Interviewer: The target is a ribbon-helix-helix domain-containing protein from Bartonella: MHENNPIDWKKAVPRKISVRIGGHTTSVSLEQPFLDILKAIARKKGQSLAFIITDFDSKRPQKASLSASLRVYALQYVLTQRL

The starting antibody Fv, numbered sequentially along each chain, is: VH: EVQLQESGPSLVKPSQTLSLTCSVTGDSVEVLFWSWIRKFPGNKLEYMGYILLKYFIYYHPSLKSRISITRDTSKNQHYLQLSSVTTEDTATYYCANLAKPYWGEGTLVTVSA VL: DIVLTQSPATLSVTPGDSVSLSCRASQSVGNWLHWYQQKSHESPRLLIKYVKQRVSGIPSRFSGSGSGTDFTLSINSVETEDFGMYFCQQSAGLNYTFGGGTKLEIK

Modelled complex:
Amino acid sequence: MHENNPIDWKKAVPRKISVRIGGHTTSVSLEQPFLDILKAIARKKGQSLAFIITDFDSKRPQKASLSASLRVYALQYVLTQRL
Amino acid sequence: EVQLQESGPSLVKPSQTLSLTCSVTGDSVEVLFWSWIRKFPGNKLEYMGYILLKYFIYYHPSLKSRISITRDTSKNQHYLQLSSVTTEDTATYYCANLAKPYWGEGTLVTVSA
Amino acid sequence: DIVLTQSPATLSVTPGDSVSLSCRASQSVGNWLHWYQQKSHESPRLLIKYVKQRVSGIPSRFSGSGSGTDFTLSINSVETEDFGMYFCQQSAGLNYTFGGGTKLEIK
């Protein structure tokens, strides 16, 4: 099978990440490709993953789950990096 | 200021593997789409493929059996390997990010006995 | 592959003329059509992205139009620095393709 981008099913398993927001710990659940993208964004900005998630959370509408919002953000970020 | 620089041999013998390095300064290779494009004699441009992250890779179907695009995040470099070259692979090779855009200056690779 | 056919192959003009360069796609590319300039011994330079969005720093004499399969790059009052090759490029599919180019040359 010679597909350019086959799914690696191990990377489709959500992973729990704990971050501090507003002085308390919050968990998000993300699959590794989304985590890799968010980590790369953080490194490009010279910031921790926790900071990026906290900053994003402060700007998002309250009706969206944090994990789902971060997946959408990661997807949108990658799409804007493509012509 | 972002700069892209292609490096590698300018002359390759038929049947060998062409190997080029793109060195990037001023931005990270980690998240962006990093592409290789070549320009043949006669001004024809061919998109060869891209890499995003370690594992999102696209290759032009005509090259798929011979091409490899990889990267090294710690060196901020990405690489092109093209195996089993023929004289028809003689071209100027560019590394690029098409969206920013960023383009390298290009390097002429001649395949000749 | 999505084939991009540019016409004419060569366009000979005098500075000050206004010109239109054609790009036709073998199937719809939506708005995923871009224009490049390439002068001798230089890398391609992105002029217009997404049919009509001029890239920062590109002079206003360059404009793009069209949709679907038919696209045009217009140069209003050609200047001497505009001579060179012009390519269209599509990004609608994963297999990006370039047109064969139009050479803009001095008459």
């Amino acid at each position: 099978m010679h597909e350019n981008n086959p799914i690696d099913w191990k990377k489709a398993v959500p992973r729990k990440i704990s971050v501090r927001i507003g002085g308390h710990t919050t968990s998000v659940s993300l699959e590794q490709p989304f985590l890799d993208i968010l980590k790369a964004i953080a490194r490009k900005k010279g910031q921790s993953l926790a900071f990026i998630i906290t900053d994003f959370d402060s700007k998002r509408p309250q009706k969206a789950s944090l994990s789902a919002s971060l997946r959408v953000y990661a997807l949108q970020y990658v799409l804007t990096q493509r012509l | 200021e972002v700069q892209l620089q292609e490096s590698g041999p300018s002359l390759v013998k038929p049947s060998q593997t062409l190997s080029l390095t793109c060195s990037v300064t001023g931005d990270s290779v980690e998240v962006l789409f990093w592409s290789w494009i070549r320009k043949f004699p006669g001004n024809k441009l061919e998109y060869m493929g891209y890499i995003l992250l370690k594992y999102f890779i696209y290759y032009h179907p005509s090259l798929k059996s011979r091409i490899s695009i990889t990267r090294d995040t710690s060196k901020n470099q990405h690489y092109l390997q093209l195996s089993s070259v023929t004289t028809e692979d003689t071209a100027t090779y560019y590394c690029a990010n098409l969206a920013k855009p960023y383009w390298g200056e290009g390097t002429l690779v001649t395949v000749s006995a | 592959d999505i084939v991009l056919t540019q016409s004419p192959a060569t366009l000979s003009v005098t500075p000050g003329d206004s010109v239109s360069l054609s790009c036709r796609a073998s199937q719809s590319v939506g708005n995923w059509l871009h224009w490049y300039q390439q002068k001798s011994h230089e890398s391609p330079r992105l002029l217009i992205k997404y049919v009509k969005q001029r890239v920062s720093g590109i002079p206003s004499r360059f404009s793009g139009s069209g949709s679907g399969t038919d696209f045009t790059l217009s140069i209003n009052s050609v200047e001497t620095e505009d001579f060179g090759m012009y390519f269209c490029q599509q990004s609608a599919g994963l297999n990006y393709t370039f047109g064969g180019g139009t050479k803009l040359e001095i008459k």

Designer: Every structure and change in binding here is a computational prediction, unconfirmed by measurement.

Interviewer: The first candidate combines VH Tyr59Lys and VL Tyr50Gln. What do those tyrosines touch, and what happens?

Designer: VH Tyr59 makes a backbone hydrogen bond to target Asn4, and VL Tyr50 rests against target Leu83. The candidate ranks about the same, so the starting design stays. Glutamine gives up the Leu83 contact, while lysine keeps the hydrogen bond, probably because a backbone bond needs no particular side chain.

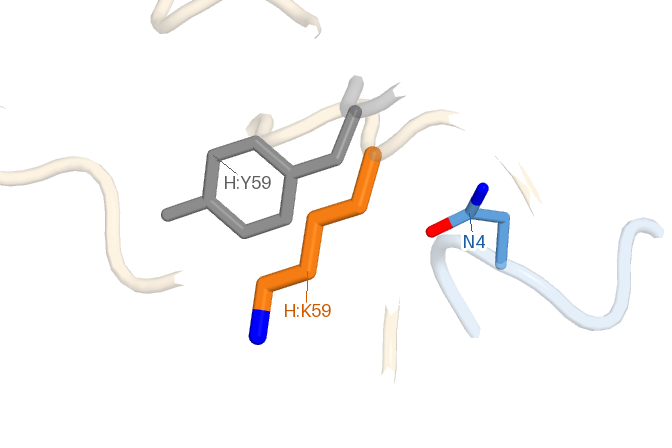
VH Tyr59Lys beside target Asn4, with the old side chain gray, the new one orange and the target blue. Only one of the repeated predictions is pictured each time, with dashes for its possible hydrogen bonds; the text follows the consensus of the predictions, so the two can differ.

Interviewer: What about VH Val31Leu with VL Trp32Lys?

Designer: The valine, in CDR-H1, touches target Ala40 and Tyr77, and the tryptophan touches target Leu83. This ranks better and becomes the best design so far. Leucine adds target Ile37 and Ile41, while lysine only grazes Leu83. Fuller packing against the hydrophobic helical surface is a plausible reason, though neither mutation is isolated.

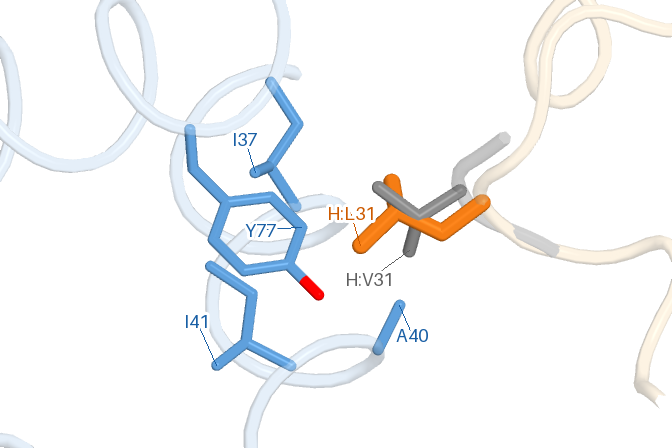
VH Val31Leu among target Ile37, Ala40, Ile41 and Tyr77.

Interviewer: On that background, how do VH Phe56Leu, VH Tyr58Phe and VL Leu94Asp fare?

Designer: VH Tyr58 lies against target Asn4, VH Phe56 brushes target Asn5 and Pro33, and VL Leu94 brushes target Arg82. The ranking hardly moves, and none is kept. Only faint contacts with Asn4 and Asn5 survive at these positions, suggesting that the lost ones contribute little.

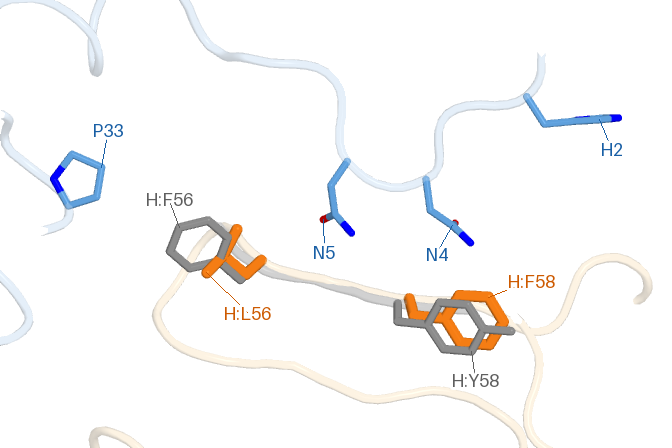
VH Tyr58Phe and Phe56Leu near target Asn4, Asn5 and Pro33.

Interviewer: And VH Leu31Tyr with VH Tyr58Ile?

Designer: The leucine contacts target Ile37, Ala40, Ile41 and Tyr77, and VH Tyr58 contacts target Asn4. The pair ranks far worse, with no reliable binding arrangement predicted. Tyrosine may be too bulky at VH position 31, but there are no contacts to check.

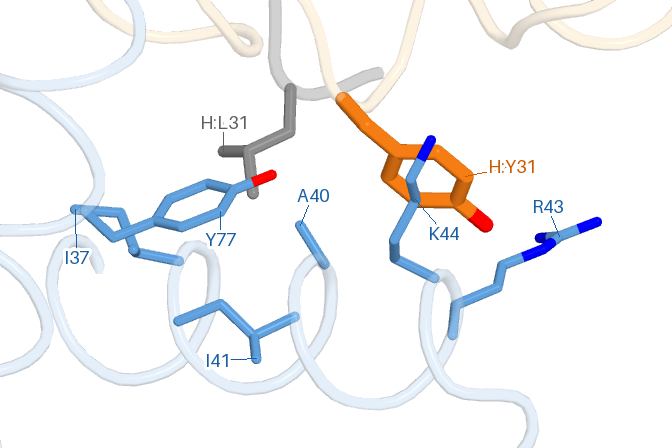
VH Leu31Tyr with target Ile37, Ala40, Ile41 and Tyr77.

Interviewer: Suppose VH Leu31Tyr comes with VH Tyr59Lys instead.

Designer: The starting contacts are that same hydrophobic patch and the backbone bond to target Asn4. This one ranks worse. The bond survives, but the new tyrosine touches only target Ala40 and Lys44, and VH Asp27 loses its salt bridge to Lys44. Since VH Tyr59Lys appears harmless in the first candidate, a poorly fitting ring is the likelier cause.

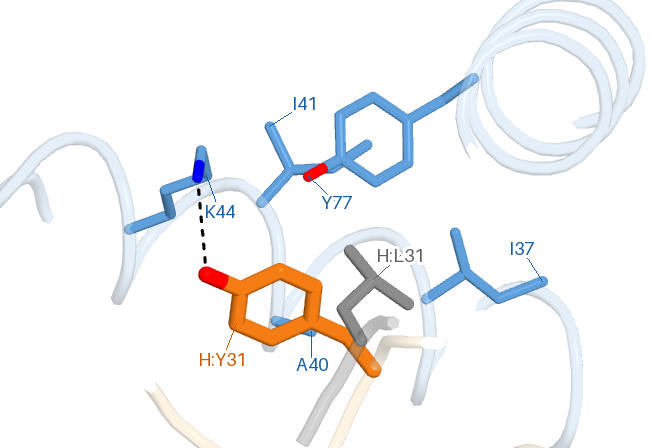
VH Leu31Tyr beside target Ala40, Ile41, Lys44 and Tyr77.

Interviewer: What comes of VH Phe33Val plus VH Tyr55Arg?

Designer: The phenylalanine sits against target Val78, Gln81 and Arg82. The tyrosine touches target Lys11 and Pro33 and hydrogen-bonds to Asp36. Replacing both ranks far worse, and the model finds no convincing complex. Losing two broad aromatic surfaces could explain it, as could placing a positive charge near Lys11.

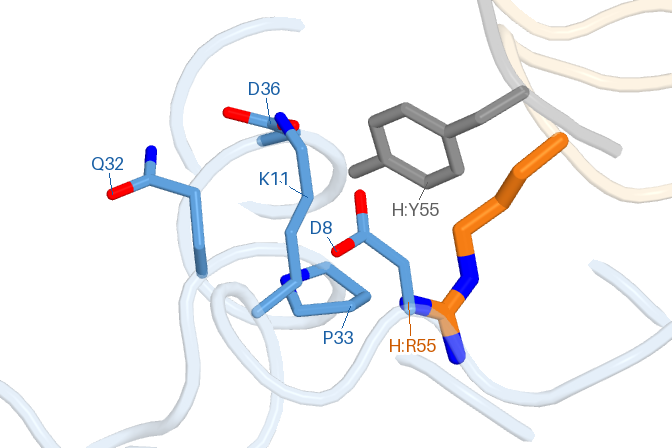
VH Tyr55Arg near target Lys11, Pro33 and Asp36.

Interviewer: How about VH Leu31Asn and VH Tyr55Thr?

Designer: The leucine covers the patch around target Ala40, and the tyrosine bonds to target Asp36. The result ranks far worse, without a dependable pose. Presumably polar asparagine suits the patch poorly, or threonine is too short to reach Asp36, or both.

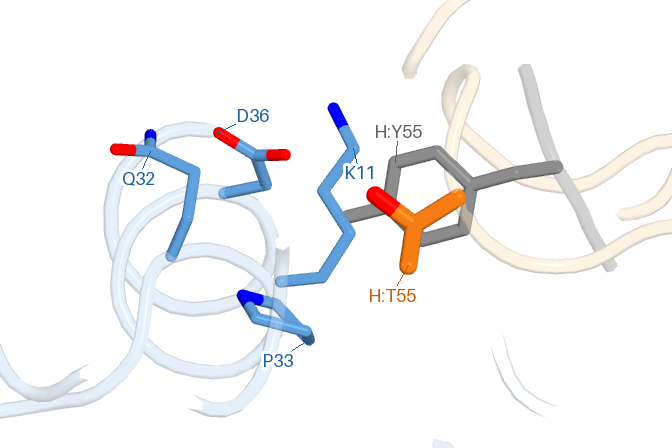
VH Tyr55Thr with target Lys11, Gln32, Pro33 and Asp36.

Interviewer: Next are Val29Ile, Leu52Phe and Phe56Leu, all in VH.

Designer: VH Val29 has no stable target contact, VH Leu52 just reaches target Val78, and VH Phe56 skims target Asn5 and Pro33. The candidate ranks better, so all three join the best design so far. VH Phe52 now sits firmly against Val78, VH Ile29 stays out of contact, and VH Leu56 grazes Asn5, while VH Leu31 loses target Ile37. The larger ring may fill a gap, although its share of the gain is unknown.

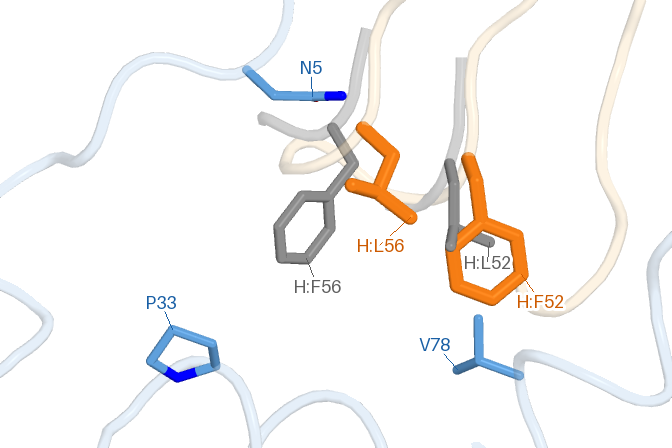
VH Phe56Leu and Leu52Phe near target Asn5, Pro33 and Val78.

Interviewer: What happens with VH Leu31Val, VH Phe33Arg and VL Arg54Ser?

Designer: The leucine now touches target Ala40, Ile41, Lys44 and Tyr77, and the phenylalanine still covers target Val78, Gln81 and Arg82. VL Arg54 makes no lasting contact. Together they rank far worse, leaving the binder's placement uncertain. Disturbing both CDR-H1 packing sites is the likely cost.

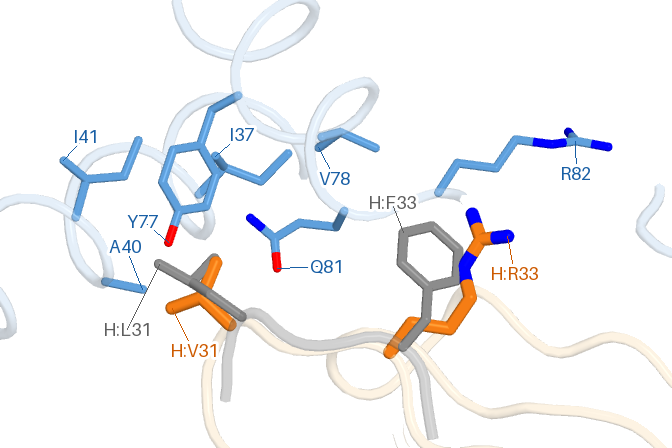
VH Leu31Val and Phe33Arg with target Ala40, Tyr77, Val78 and Arg82.

Interviewer: And VH Phe33Asp alongside VL Ser91Trp and VL Tyr96Ile?

Designer: Besides that phenylalanine's packing, this involves hydrogen bonds from VL Ser91 to the target Leu83 backbone and from VL Tyr96 to target Arg82. It ranks worse. Aspartate forms a salt bridge with Arg82, tryptophan lies against Arg82 and Leu83, and isoleucine makes no stable contact. Even with another new salt bridge, from VH Lys54 to target Asp36, the gains apparently cannot replace the ring and hydrogen bonds.

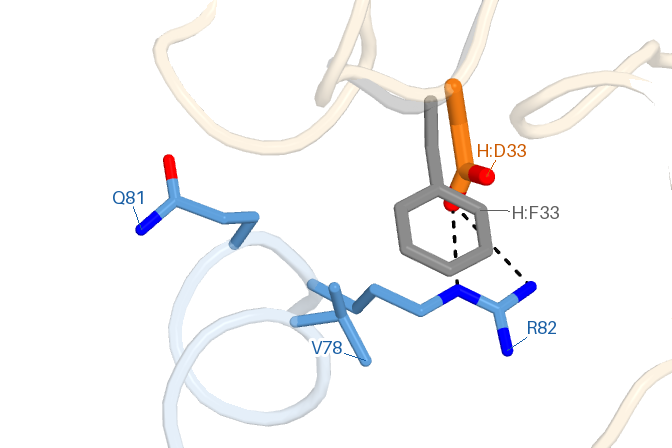
VH Phe33Asp beside target Val78, Gln81 and Arg82.

Interviewer: Where do VH Glu30Tyr and VH Tyr55His land?

Designer: The glutamate touches target Ala40 and pairs with Arg43, while the tyrosine spans target Lys11, Pro33 and Asp36. This candidate ranks worse. VH Tyr30 keeps Ala40 without the salt bridge, and VH His55 trades the old contacts for a hydrogen bond to Lys11. Either loss could matter.

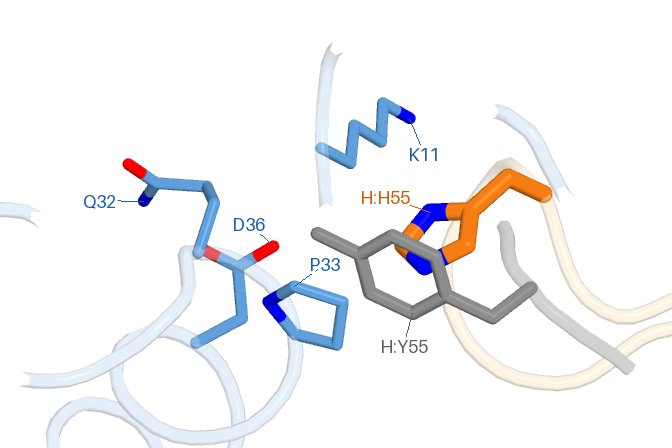
VH Tyr55His near target Lys11, Pro33 and Asp36.

Interviewer: What of VH Glu30Asn with VH Tyr59Ser?

Designer: These positions hold the salt bridge to target Arg43 and the backbone bond to target Asn4. The ranking is essentially unchanged, and neither is kept. Serine retains the bond, and asparagine only skims target Ala40 and Arg43. The bridge seems dispensable, pointing toward VH Tyr55His in the previous candidate, although new contacts from VH Leu53 and Lys54 around target Asp36 may compensate here.

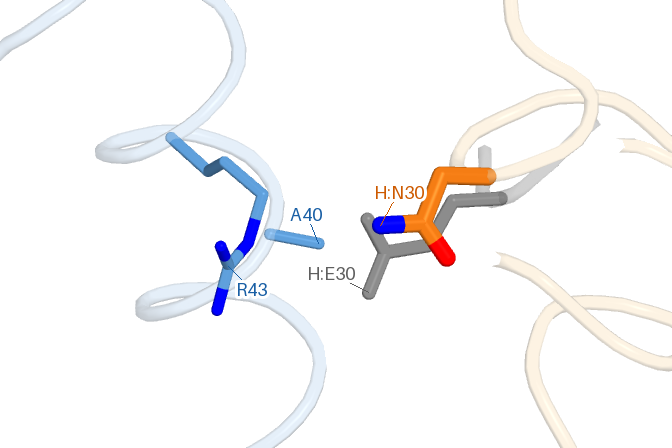
VH Glu30Asn beside target Ala40 and Arg43.

Interviewer: How does VH Phe33Arg do with VL Gly30Ser?

Designer: The ring lies on target Val78, Gln81 and Arg82, whereas the glycine has no steady partner. The pair ranks worse. Serine also makes no contact, and arginine loses the packing while bringing its positive charge close to Arg82. Repulsion may contribute, but candidates with valine or aspartate here also fall, so the missing ring is the likelier common cause.

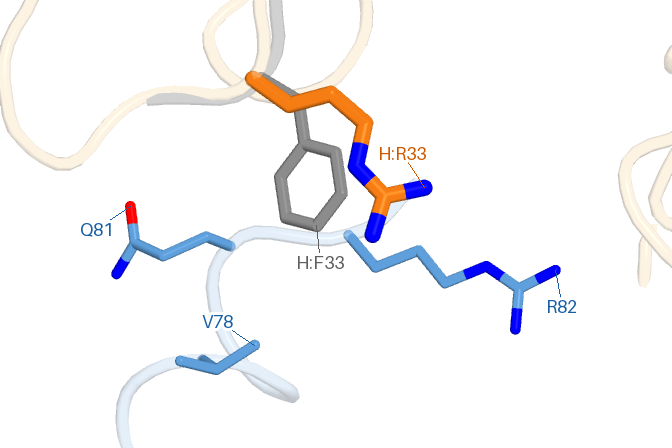
VH Phe33Arg with target Val78, Gln81 and Arg82.

Interviewer: And VH Ile57Leu plus VL His34Phe?

Designer: The isoleucine has a backbone hydrogen bond to target Asn5, and the histidine touches target Leu83. They rank about level with the best design so far, which stays. Leucine loses the bond, and phenylalanine keeps Leu83. VL Ser91 and Tyr96 gain packing on Leu83 as VH Ala99 and VL Tyr50 lose it, so the changes may cancel.

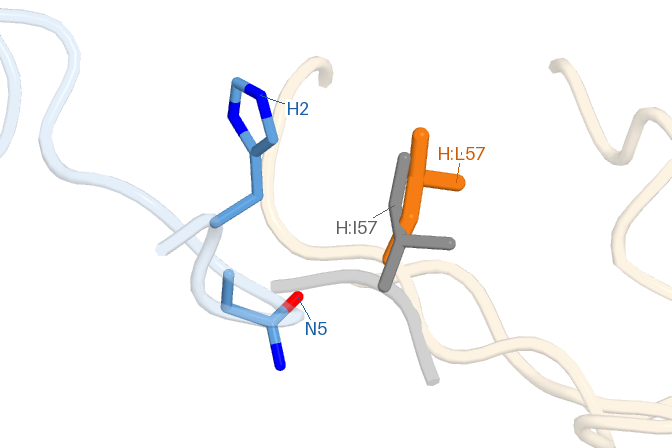
VH Ile57Leu near target His2 and Asn5.

Interviewer: What follows from VH Leu32His and VH Leu53Ser?

Designer: These leucines only graze target Gln81 and Ile37, respectively. The candidate ranks far better and becomes the best design so far. Histidine lightly touches target Lys44 and Gln81, and serine has no stable contact. VH Phe52 gains Gln81, while VH Tyr55 loses packing on target Asp36. The contacts do not explain so large a gain.

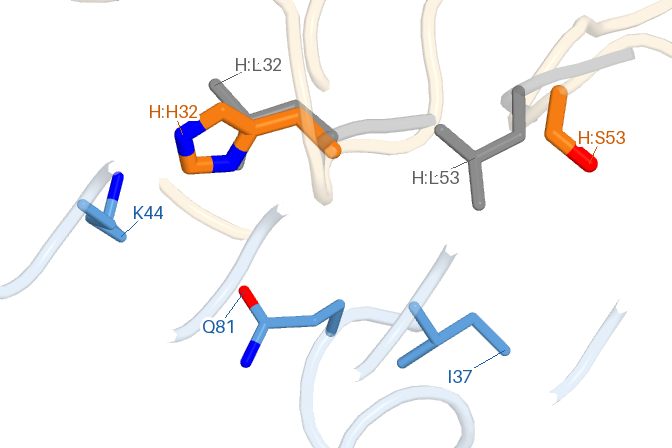
VH Leu32His and Leu53Ser with target Ile37, Lys44 and Gln81.

Interviewer: From there, what do VH Tyr58Leu and VH Tyr59His do?

Designer: Both tyrosines engage target Asn4, the first by packing and the second through a backbone bond. There is no real change in rank, so neither mutation is carried forward. Only glancing contacts with target Asn4 and Asn5 remain at these positions, again suggesting that this loop contributes little.

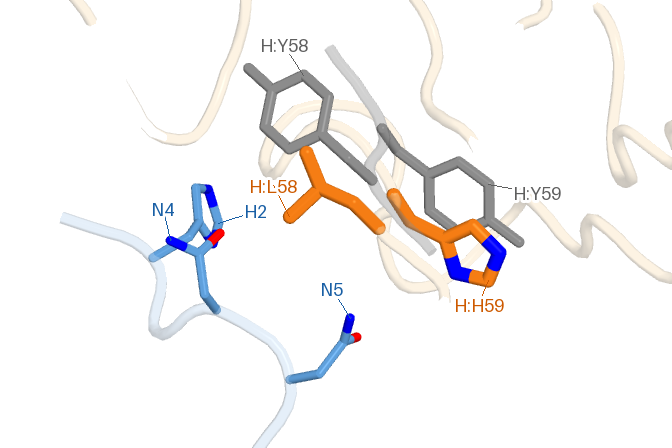
VH Tyr59His and Tyr58Leu near target His2, Asn4 and Asn5.

Interviewer: How about VH Leu31Val with VH Phe52Val?

Designer: The leucine contacts target Ala40, Ile41, Lys44 and Tyr77, and the phenylalanine contacts target Val78 and Gln81. This ranks far worse. VH Val31 keeps only Ala40 and Tyr77, VH Val52 loses contact, and the backbone bonds to target Asn4 and Asn5 disappear. New hydrogen bonds to target Gln81 and Arg82 apparently cannot offset the shorter side chains.

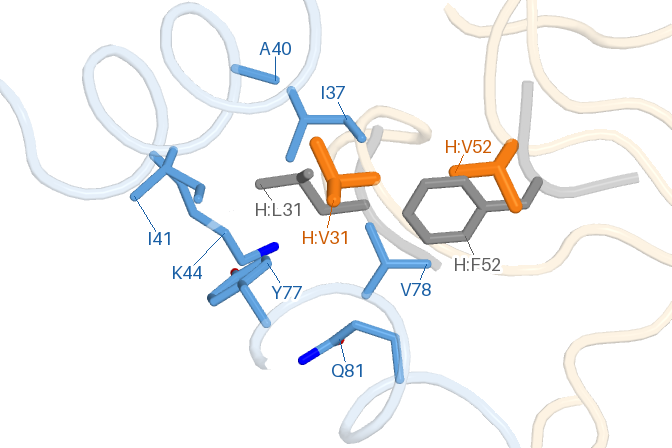
VH Leu31Val and Phe52Val among target Ala40, Ile41, Tyr77, Val78 and Gln81.

Interviewer: And VH Tyr50His with VH Leu56Asp?

Designer: The tyrosine brushes target Arg82, and the leucine brushes target Asn5 and Val78. The pair ranks far worse. The binder adopts a different pose, with histidine out of contact and aspartate forming a salt bridge to target Lys45 and a hydrogen bond to Tyr73. The new charge may favor a poorer arrangement, though the two effects cannot be separated.

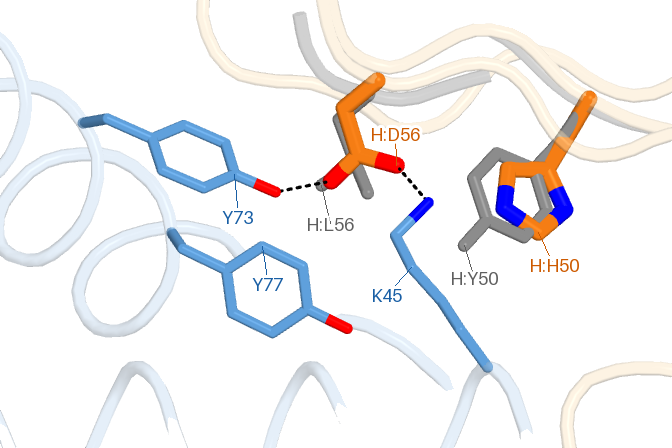
VH Leu56Asp and Tyr50His with target Lys45, Tyr73 and Tyr77, the old binder overlaid on the new pose.

Interviewer: Which design is best overall?

Designer: It carries VH Val29Ile, Val31Leu, Leu32His, Leu52Phe, Leu53Ser and Phe56Leu, plus VL Trp32Lys. It ranks far better than the start, with moderate confidence in its predicted interface. Its sequence is: VH: EVQLQESGPSLVKPSQTLSLTCSVTGDSIELHFWSWIRKFPGNKLEYMGYIFSKYLIYYHPSLKSRISITRDTSKNQHYLQLSSVTTEDTATYYCANLAKPYWGEGTLVTVSA VL: DIVLTQSPATLSVTPGDSVSLSCRASQSVGNKLHWYQQKSHESPRLLIKYVKQRVSGIPSRFSGSGSGTDFTLSINSVETEDFGMYFCQQSAGLNYTFGGGTKLEIK

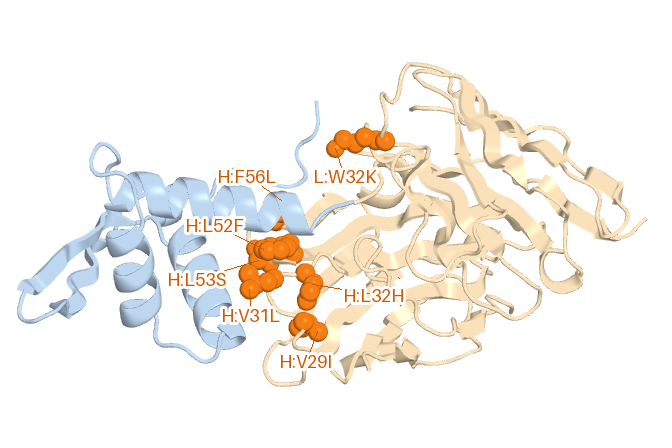
The whole final complex, with the target pale blue, the binder pale orange and side chains that differ from the start as orange spheres.

Interviewer: So what does this target want from a binder?

Designer: The predictions favor well-fitted hydrophobic and aromatic side chains against its helices, although each preference is inferred from combined mutations. VH position 31 suits leucine, against target Ala40, Ile41 and Tyr77. VH positions 33 and 52 suit phenylalanine, over target Val78 and Gln81. VH position 55 suits tyrosine, which both packs and hydrogen-bonds to target Asp36. The favored design also keeps hydrogen bonds from VL Ser91 and Tyr96 to target Leu83 and Arg82, and pairs polar VH His32 and Ser53 where leucines made little contact.

VH positions 58 and 59 appear more tolerant. The predictions argue against shrinking VH positions 31 and 52 together, putting tyrosine at VH 31, or replacing the rings at VH 33 and 55, even when a new salt bridge or hydrogen bond comes in exchange.